# A nanobody against a DnaA N-terminal domain-containing protein from Heyndrickxia

Target sequence: MENDALWQEVMEELKLSIEPNALKTWFKHARIHRIDKSEMVIYATNEFAADWMRKHFLQDVKSAVKKVLPTIDKVKISYEENSQEQKGV

Starting nanobody: QVQLVESGGGLVQAGGSLRLSCAASGSVSSLYYMGWYRQAPGKQRDFLAVINSSGSSFYADSVKGRFTISRDNAKNTAYLQMNSLKVEDTAVYYCAADERGDDSPAYWGQGTQVTVSS

A model of the two together, with the target as the first chain:
Amino acid sequence: MENDALWQEVMEELKLSIEPNALKTWFKHARIHRIDKSEMVIYATNEFAADWMRKHFLQDVKSAVKKVLPTIDKVKISYEENSQEQKGV
Amino acid sequence: QVQLVESGGGLVQAGGSLRLSCAASGSVSSLYYMGWYRQAPGKQRDFLAVINSSGSSFYADSVKGRFTISRDNAKNTAYLQMNSLKVEDTAVYYCAADERGDDSPAYWGQGTQVTVSS
């Protein structure tokens, strides 16, 4: 439960740097998978979303995470291997 | 070196449809993502849709259900089928393409105007 609260705080910070349409699109199902000492692992919706977020939003995510949990030195964006691939409606 | 050329823009009445094309040429074998963005005067460039070389796609919520992105890898061309067009869809539409990888450059087309009249 603490990770869900931390993730909501990170999302509030991301609203300050990522335009709303992009934030809703790419972070819709994003969550903290685990925190190990100074590393946070974030799961995206699927592999496509994880790759896109690493390419386009990694610095925004690092900045937001650092503000919420300053002990984090490394952020990894990944996905759950069995997650469904997102498609248009 | 990659060049992107959009086509298919124009004037259409509200409720109508348009199909945009984006043809890629040059060193196209490295392209992984192709996508569409738009920009209305005085506004930020908005993401619309992106498709990877495997055919998986993502859409902005604002266009999901009305717009469909597709891709013909043999022709190195992406398409945006736009249905149920609204006056709010009036903008310059840009094609973009990316290689896979965090450090790869993005390529942009010149843009094509879409004007939706009531």
């Amino acid at each position: 439960m603490e990770n869900d609260a931390l993730w909501q705080e990170v999302m509030e910070e991301l609203k300050l740097s990522i335009e709303p349409n992009a934030l809703k699109t790419w972070f819709k199902h994003a969550r903290i998978h685990r925190i190990d000492k100074s590393e946070m692992v974030i799961y995206a919706t699927n592999e496509f979303a994880a790759d896109w977020m690493r390419k386009h939003f990694l610095q925004d995510v690092k900045s937001a995470v650092k503000k919420v949990l300053p002990t984090i030195d490394k952020v990894k964006i990944s996905y759950e291997e069995n997650s469904q691939e997102q498609k248009g409606v | 070196q990659v060049q992107l050329v959009e086509s298919g823009g124009g004037l259409v009445q509200a409720g109508g449809s348009l199909r945009l094309s984006c043809a890629a040429s040059g060193s196209v074998s490295s392209l992984y993502y192709m996508g569409w963005y738009r920009q209305a005067p005085g506004k930020q460039r908005d993401f619309l849709a992106v498709i990877n070389s495997s055919g998986s796609s993502f859409y902005a919520d604002s266009v999901k259900g009305r717009f469909t992105i597709s891709r013909d890898n043999a022709k190195n061309t992406a398409y945006l089928q736009m249905n149920s067009l609204k006056v709010e869809d009036t903008a310059v539409y840009y094609c973009a393409a990316d290689e896979r990888g965090d450090d790869s450059p993005a390529y942009w087309g010149q843009g094509t105007q879409v004007t939706v009249s009531s």

The site was largely helical. The target's Thr25, Trp26, Phe48 and Trp52 offered a surface for packing, bordered by acidic Glu47 and Asp51 and by Arg54, Lys55 and His56. The nanobody initially met it with Tyr33 of CDR1, framework Phe47, CDR2 and CDR3. Numbering is sequential along each chain, rather than by an antibody scheme.

All structures and outcomes here were computed, and none was confirmed by experiment. Each mutant was made from, and compared with, the best design so far, called the parent sequence.

## The aromatic surface and its Lys55 edge

Changing tyrosine 33 to arginine in CDR1 was predicted to impair binding. The tyrosine had packed against the target's Phe48 and Trp52 and hydrogen-bonded to its Asp51. Arginine might have paired with that acid, but the mutant could not be placed reliably, suggesting that charge was a poor substitute for the phenolic ring.

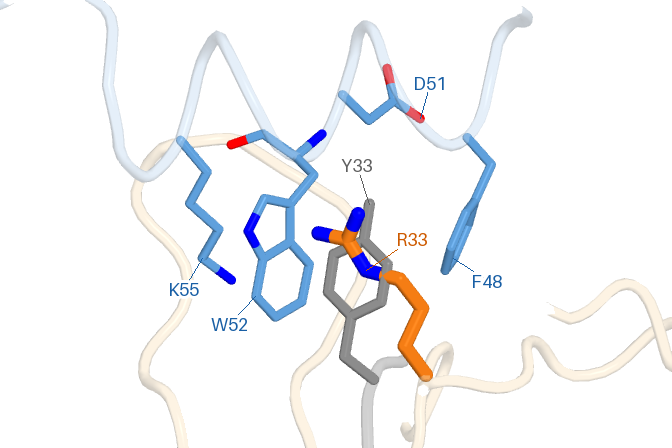
Tyrosine 33 to arginine, with the old side chain gray, the new one orange, and target Phe48, Asp51, Trp52 and Lys55 blue. Only one of the repeated predictions is pictured each time, with dashes for its possible hydrogen bonds; the description keeps to bonds found in a majority of the models.

With serine 104 changed to tyrosine in CDR3, computed binding went down. Serine had hydrogen-bonded to the target's Lys55 through both backbone and side chain. The mutant's pose was uncertain; perhaps a large ring could not keep that close polar arrangement.

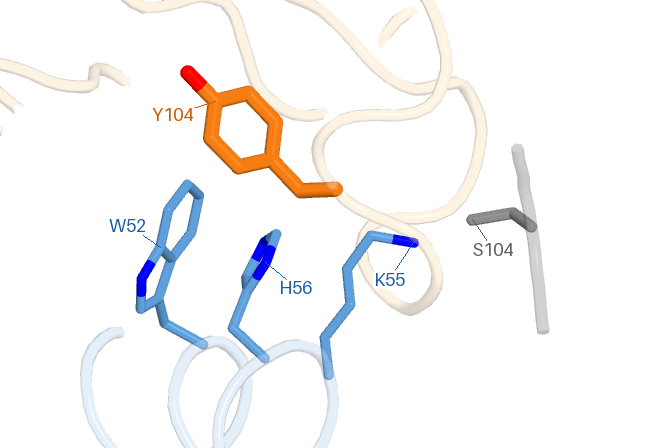
Serine 104 to tyrosine, laid onto the earlier design's pose, with target Trp52, Lys55 and His56.

The calculation disfavored asparagine 52 to serine in CDR2. Asparagine had rested against the target's Phe48, which a shorter side chain may have covered less well, although no dependable pose emerged to show this.

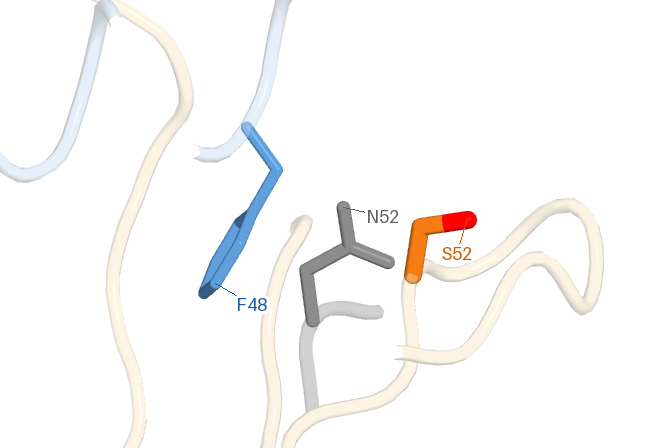
Asparagine 52 to serine, with target Phe48.

Serine 104 to threonine gave higher predicted affinity and entered the parent sequence. The side-chain hydrogen bond to the target's Lys55 survived, while the backbone bond disappeared, as did packing of binder Phe58 against target Asn46. These losses did not explain the gain, but threonine's branching may have steadied the loop while keeping a small hydroxyl-bearing side chain.

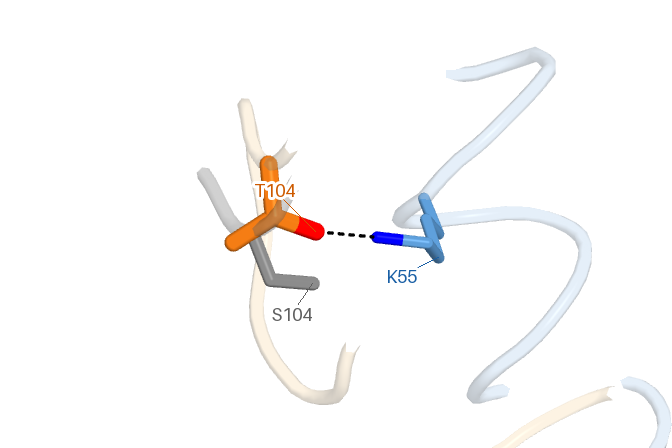
Serine 104 to threonine, with target Lys55.

## CDR3 and the neighboring loops

Predicted binding was much weaker after aspartate 102 to glutamate in CDR3. Aspartate had only grazed the target's Arg54 and Lys55, and the mutant had no well-defined placement. A longer acid near basic residues might have seemed suitable, and the contacts left the drop unexplained.

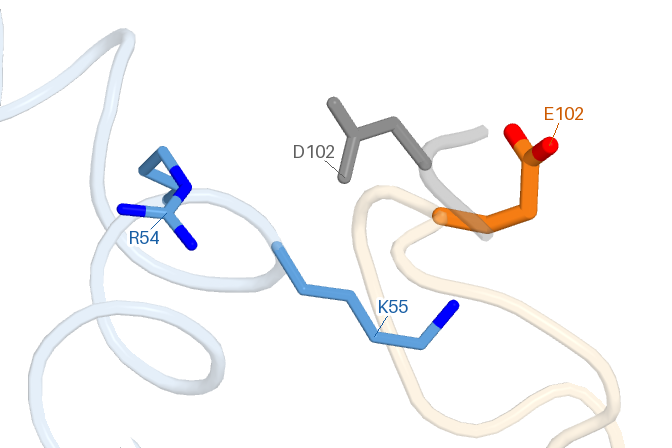
Aspartate 102 to glutamate, laid onto the earlier design's pose, with target Arg54 and Lys55.

Arginine 100 to phenylalanine, also in CDR3, was strongly disfavored by the calculation and left the pose unresolved. Arginine had formed a salt bridge with the target's Glu47 in the starting design, but held no persistent contact in this parent sequence. Losing a positive charge near the target's acids was a possible cause.

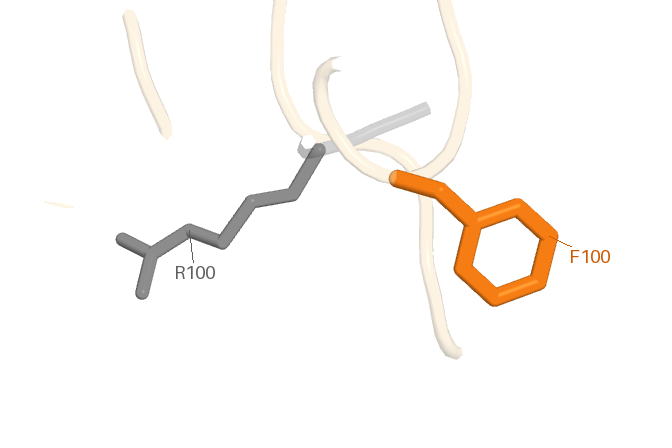
Arginine 100 to phenylalanine, with no target residue near enough to be drawn.

For tyrosine 33 to asparagine, computed binding fell sharply. The parent's tyrosine lay against target Phe48, Trp52 and Lys55 and hydrogen-bonded to Asp51. The mutant found no reliable fit. Asparagine can also form hydrogen bonds, but presumably lacked the reach and flat surface needed here.

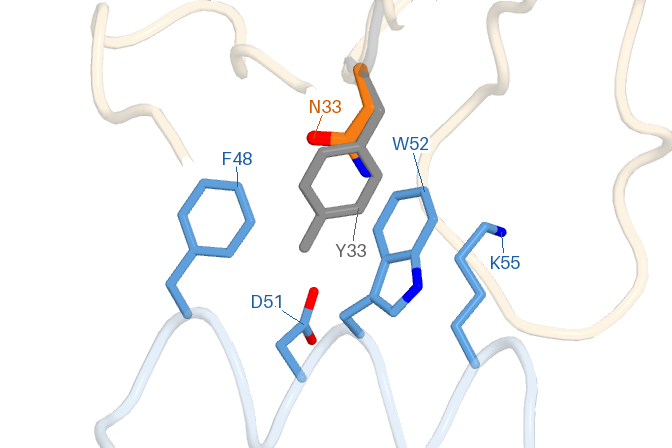
Tyrosine 33 to asparagine, laid onto the earlier design's pose, with target Phe48, Asp51, Trp52 and Lys55.

Together, serine 57 to threonine in CDR2 and glycine 101 to glutamate in CDR3 were predicted to improve binding, and both were kept. Serine had brushed the target's Phe48; threonine also lightly reached its Gln86 to Val89 stretch. Glutamate retained glycine's backbone hydrogen bond to target Lys55. Binder Arg100 gained a salt bridge with target Asp51, while Tyr33 lost its hydrogen bond to that acid. Binder Asp46 exchanged an unfavorable approach to target Glu19 for a hydrogen bond to Asn21. Neither edit could be credited alone.

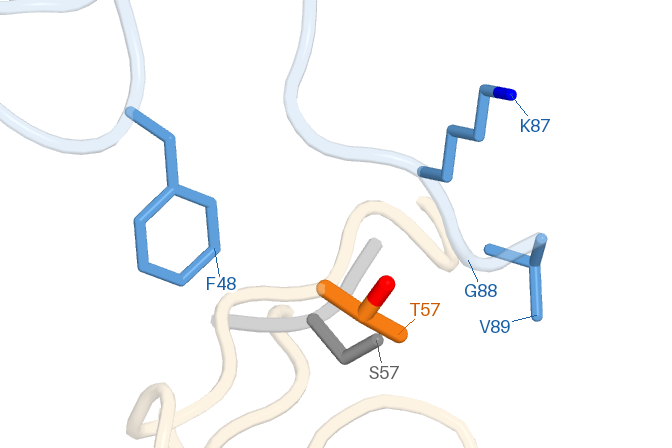
Serine 57 to threonine, with target Phe48, Lys87, Gly88 and Val89.

Predicted affinity was far lower with tyrosine 32 changed to methionine in CDR1. Tyrosine had made only glancing contact with the target's Asp51, and the mutant's position was uncertain. So light a contact hardly explained the loss; the ring may have supported the loop carrying Tyr33.

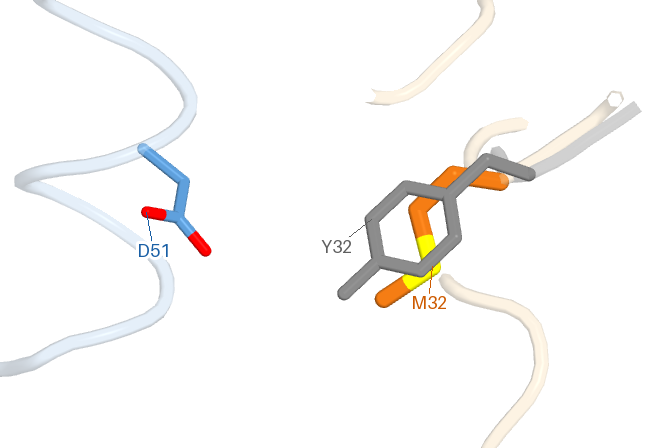
Tyrosine 32 to methionine, with target Asp51.

Aspartate 102 to leucine left computed binding about the same and was not kept. Leucine packed against target Arg54 and Lys55, which aspartate had merely skimmed. Binder Phe47 gained a backbone hydrogen bond to target Asn21, but Asp46 lost its own, and like charges approached: binder Asp46 with target Glu19, and binder Lys64 with target Lys28. These changes may have cancelled out. A negative charge at 102 appeared dispensable.

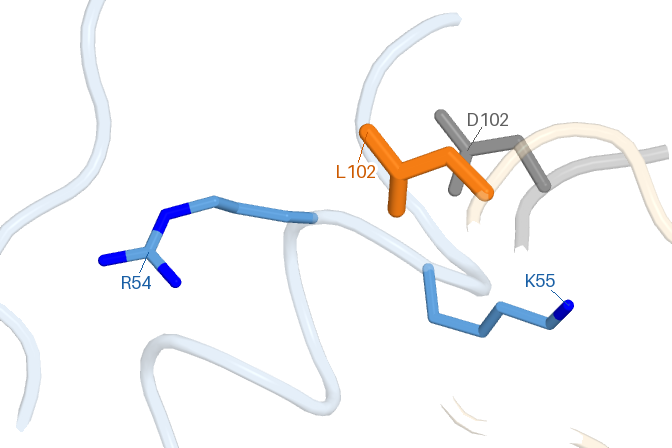
Aspartate 102 to leucine, with target Arg54 and Lys55.

The calculation was essentially indifferent to glycine 55 to phenylalanine in CDR2, so glycine stayed. Neither residue made lasting contact with the target, and the added ring apparently found nothing to pack against.

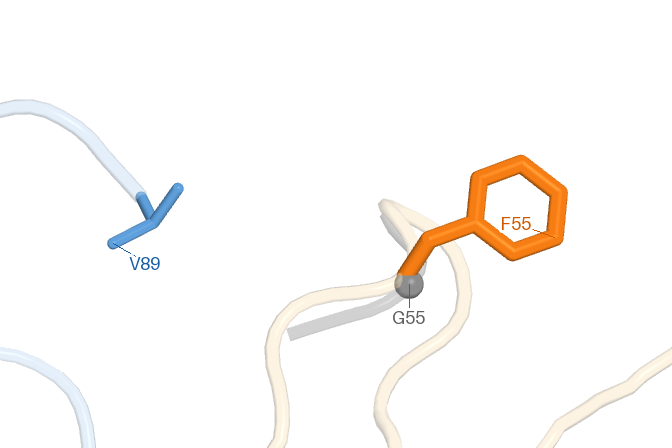
Glycine 55 to phenylalanine, with target Val89.

Combining arginine 100 to glutamine with threonine 104 to glutamate made predicted binding much weaker. The edits replaced the side chains that formed a salt bridge to target Asp51 and a hydrogen bond to target Lys55, and no trustworthy pose resulted. Either could have been responsible, or the extra net negative charge they gave CDR3.

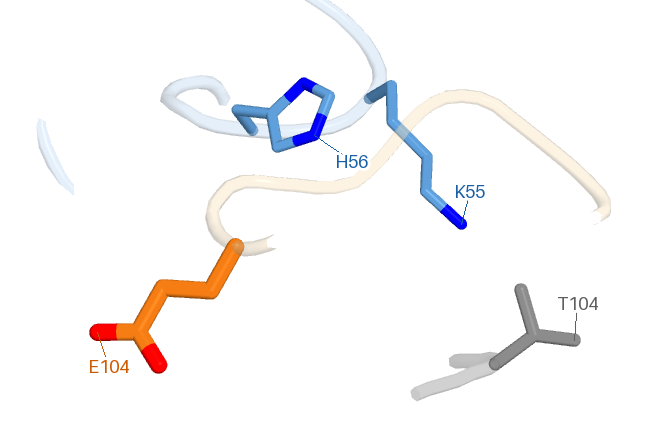
Threonine 104 to glutamate, laid onto the earlier design's pose, with target Lys55 and His56.

Phenylalanine 58 to leucine in CDR2, paired with aspartate 102 to glycine, was predicted to impair binding severely. Phenylalanine had packed against target Thr25, Trp26, Phe48, Ala49 and Gln86, whereas aspartate sat at the fringe of Arg54 and Lys55. The mutant could not be positioned with confidence. Altered packing and a more flexible CDR3 were both plausible causes, and could not be separated.

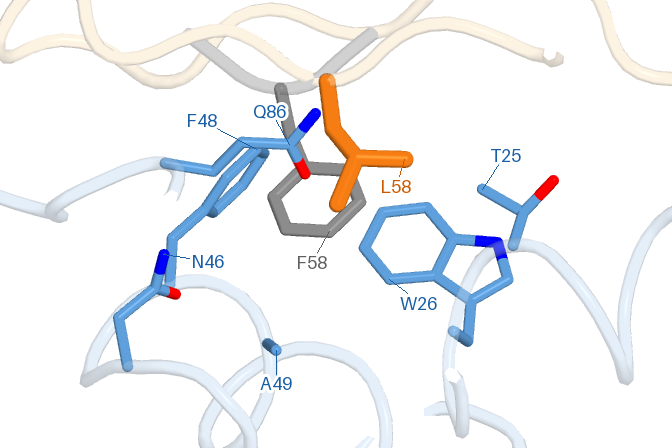
Phenylalanine 58 to leucine, with target Thr25, Trp26, Asn46, Phe48, Ala49 and Gln86.

Computed binding went up with aspartate 98 to glutamate in CDR3, and this mutant became the parent sequence. Glutamate preserved the hydrogen bond to the target's His56 and added a salt bridge to its Lys55, probably thanks to the extra methylene. The gain came even though binder Glu101 and Thr104 lost their hydrogen bonds to that lysine.

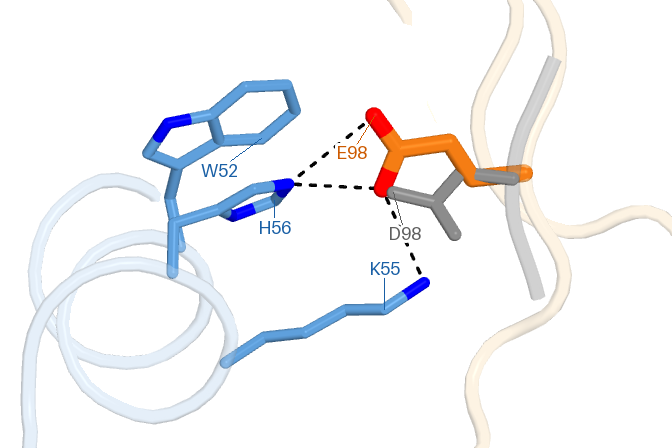
Aspartate 98 to glutamate, with target Trp52, Lys55 and His56.

## The Trp26 and Phe48 surface and the target's tail

Threonine 57 to asparagine made little difference to predicted affinity, and threonine was retained. In this parent sequence it packed against the target's Gly88 and hydrogen-bonded to its backbone, while asparagine only brushed target Phe48. That contact with the C-terminal tail therefore seemed to contribute little.

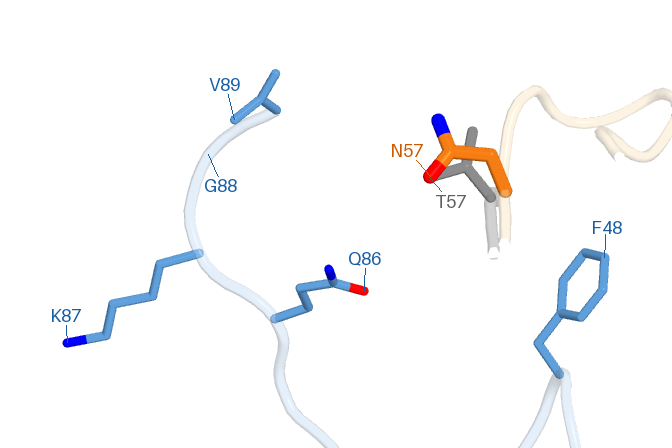
Threonine 57 to asparagine, with target Phe48, Gln86, Lys87, Gly88 and Val89.

The calculation heavily disfavored tyrosine 33 to phenylalanine. The ring still packed against target Phe48 and Trp52, and now Asp51, to which binder Tyr32 gained a hydrogen bond. Elsewhere, binder Gln44, Asp46 and Phe58 lost contacts with target Glu19, Asn21 and Ala49, respectively. Tyrosine's hydroxyl seemed to matter, yet it made no hydrogen bond to the target in this parent sequence, so the contacts did not fully explain the loss.

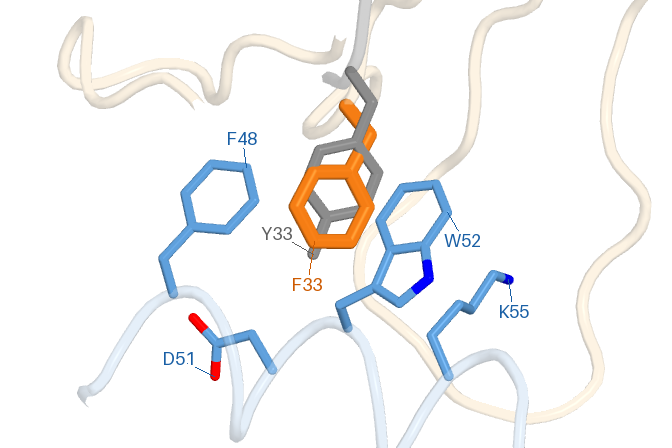
Tyrosine 33 to phenylalanine, with target Phe48, Asp51, Trp52 and Lys55.

Predicted binding was stronger with phenylalanine 58 changed to alanine, an edit that was carried forward. The ring had spread over target Thr25, Trp26, Thr45, Phe48, Ala49 and Gln86; alanine touched just Trp26 and Val89. Binder Phe47 gained backbone hydrogen bonds to target Glu19 and Asn21, although binder Asp46 lost its bond to Asn21 and neared Glu19, and binder Val50 left target Phe48. Removing bulk may have let the framework settle more favorably.

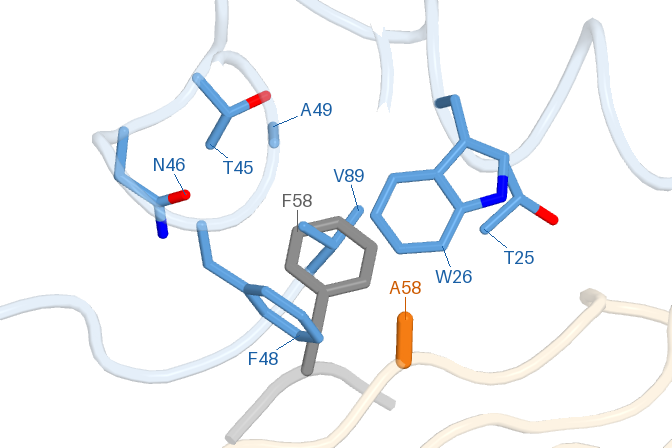
Phenylalanine 58 to alanine, with target Thr25, Trp26, Thr45, Asn46, Phe48, Ala49 and Val89.

After alanine 58 to valine, computed binding was roughly unchanged, and alanine remained. Valine added packing against target Phe48 and Gly88, and binder Val50 regained Phe48. However, binder Gln44, Phe47 and Ser56 lost contacts with target Glu19, Ala22 and Lys87, respectively. The position apparently accepted either small nonpolar side chain.

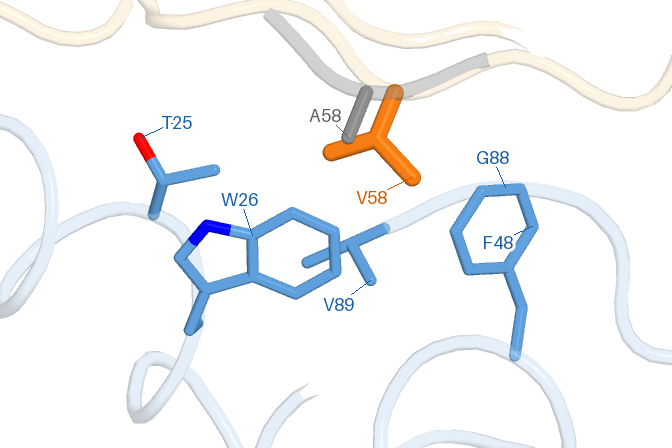
Alanine 58 to valine, with target Thr25, Trp26, Phe48, Gly88 and Val89.

## What the target wants from a binder

The best design carried Thr57, Ala58, Glu98, Glu101 and Thr104. Its modelled interface was confident, and its predicted binding was far stronger than at the start.

Final sequence: QVQLVESGGGLVQAGGSLRLSCAASGSVSSLYYMGWYRQAPGKQRDFLAVINSSGSTAYADSVKGRFTISRDNAKNTAYLQMNSLKVEDTAVYYCAAEEREDDTPAYWGQGTQVTVSS

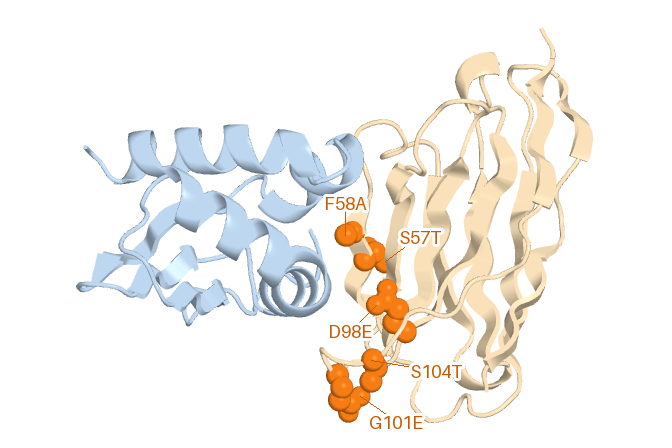
The final complex, with the target pale blue, the binder pale orange, and side chains that differ from the start as orange spheres.

The predictions favored covering the target's Phe48 and Trp52 with tyrosine at binder position 33, supported by Asn52 against Phe48. The target's Trp26 was met by binder Phe47, Val50 and a small nonpolar residue at 58, where alanine outperformed phenylalanine despite touching less.

Along the charged edge, the calculation favored glutamate at 98 to reach target Lys55 and His56, and threonine at 104 beside Lys55. Arg100 paired with target Glu47 and Asp51 in the final model, as did framework Asp61 with target Lys24 and Lys28, though position 61 was never varied. Thr57 and Glu101 were favored as a pair.

The predictions argued against replacing Tyr32, Tyr33 or Arg100, shortening Asn52, or placing tyrosine at 104 or glutamate at 102. Extra contact alone, as with leucine at 102 or valine at 58, brought no computed advantage.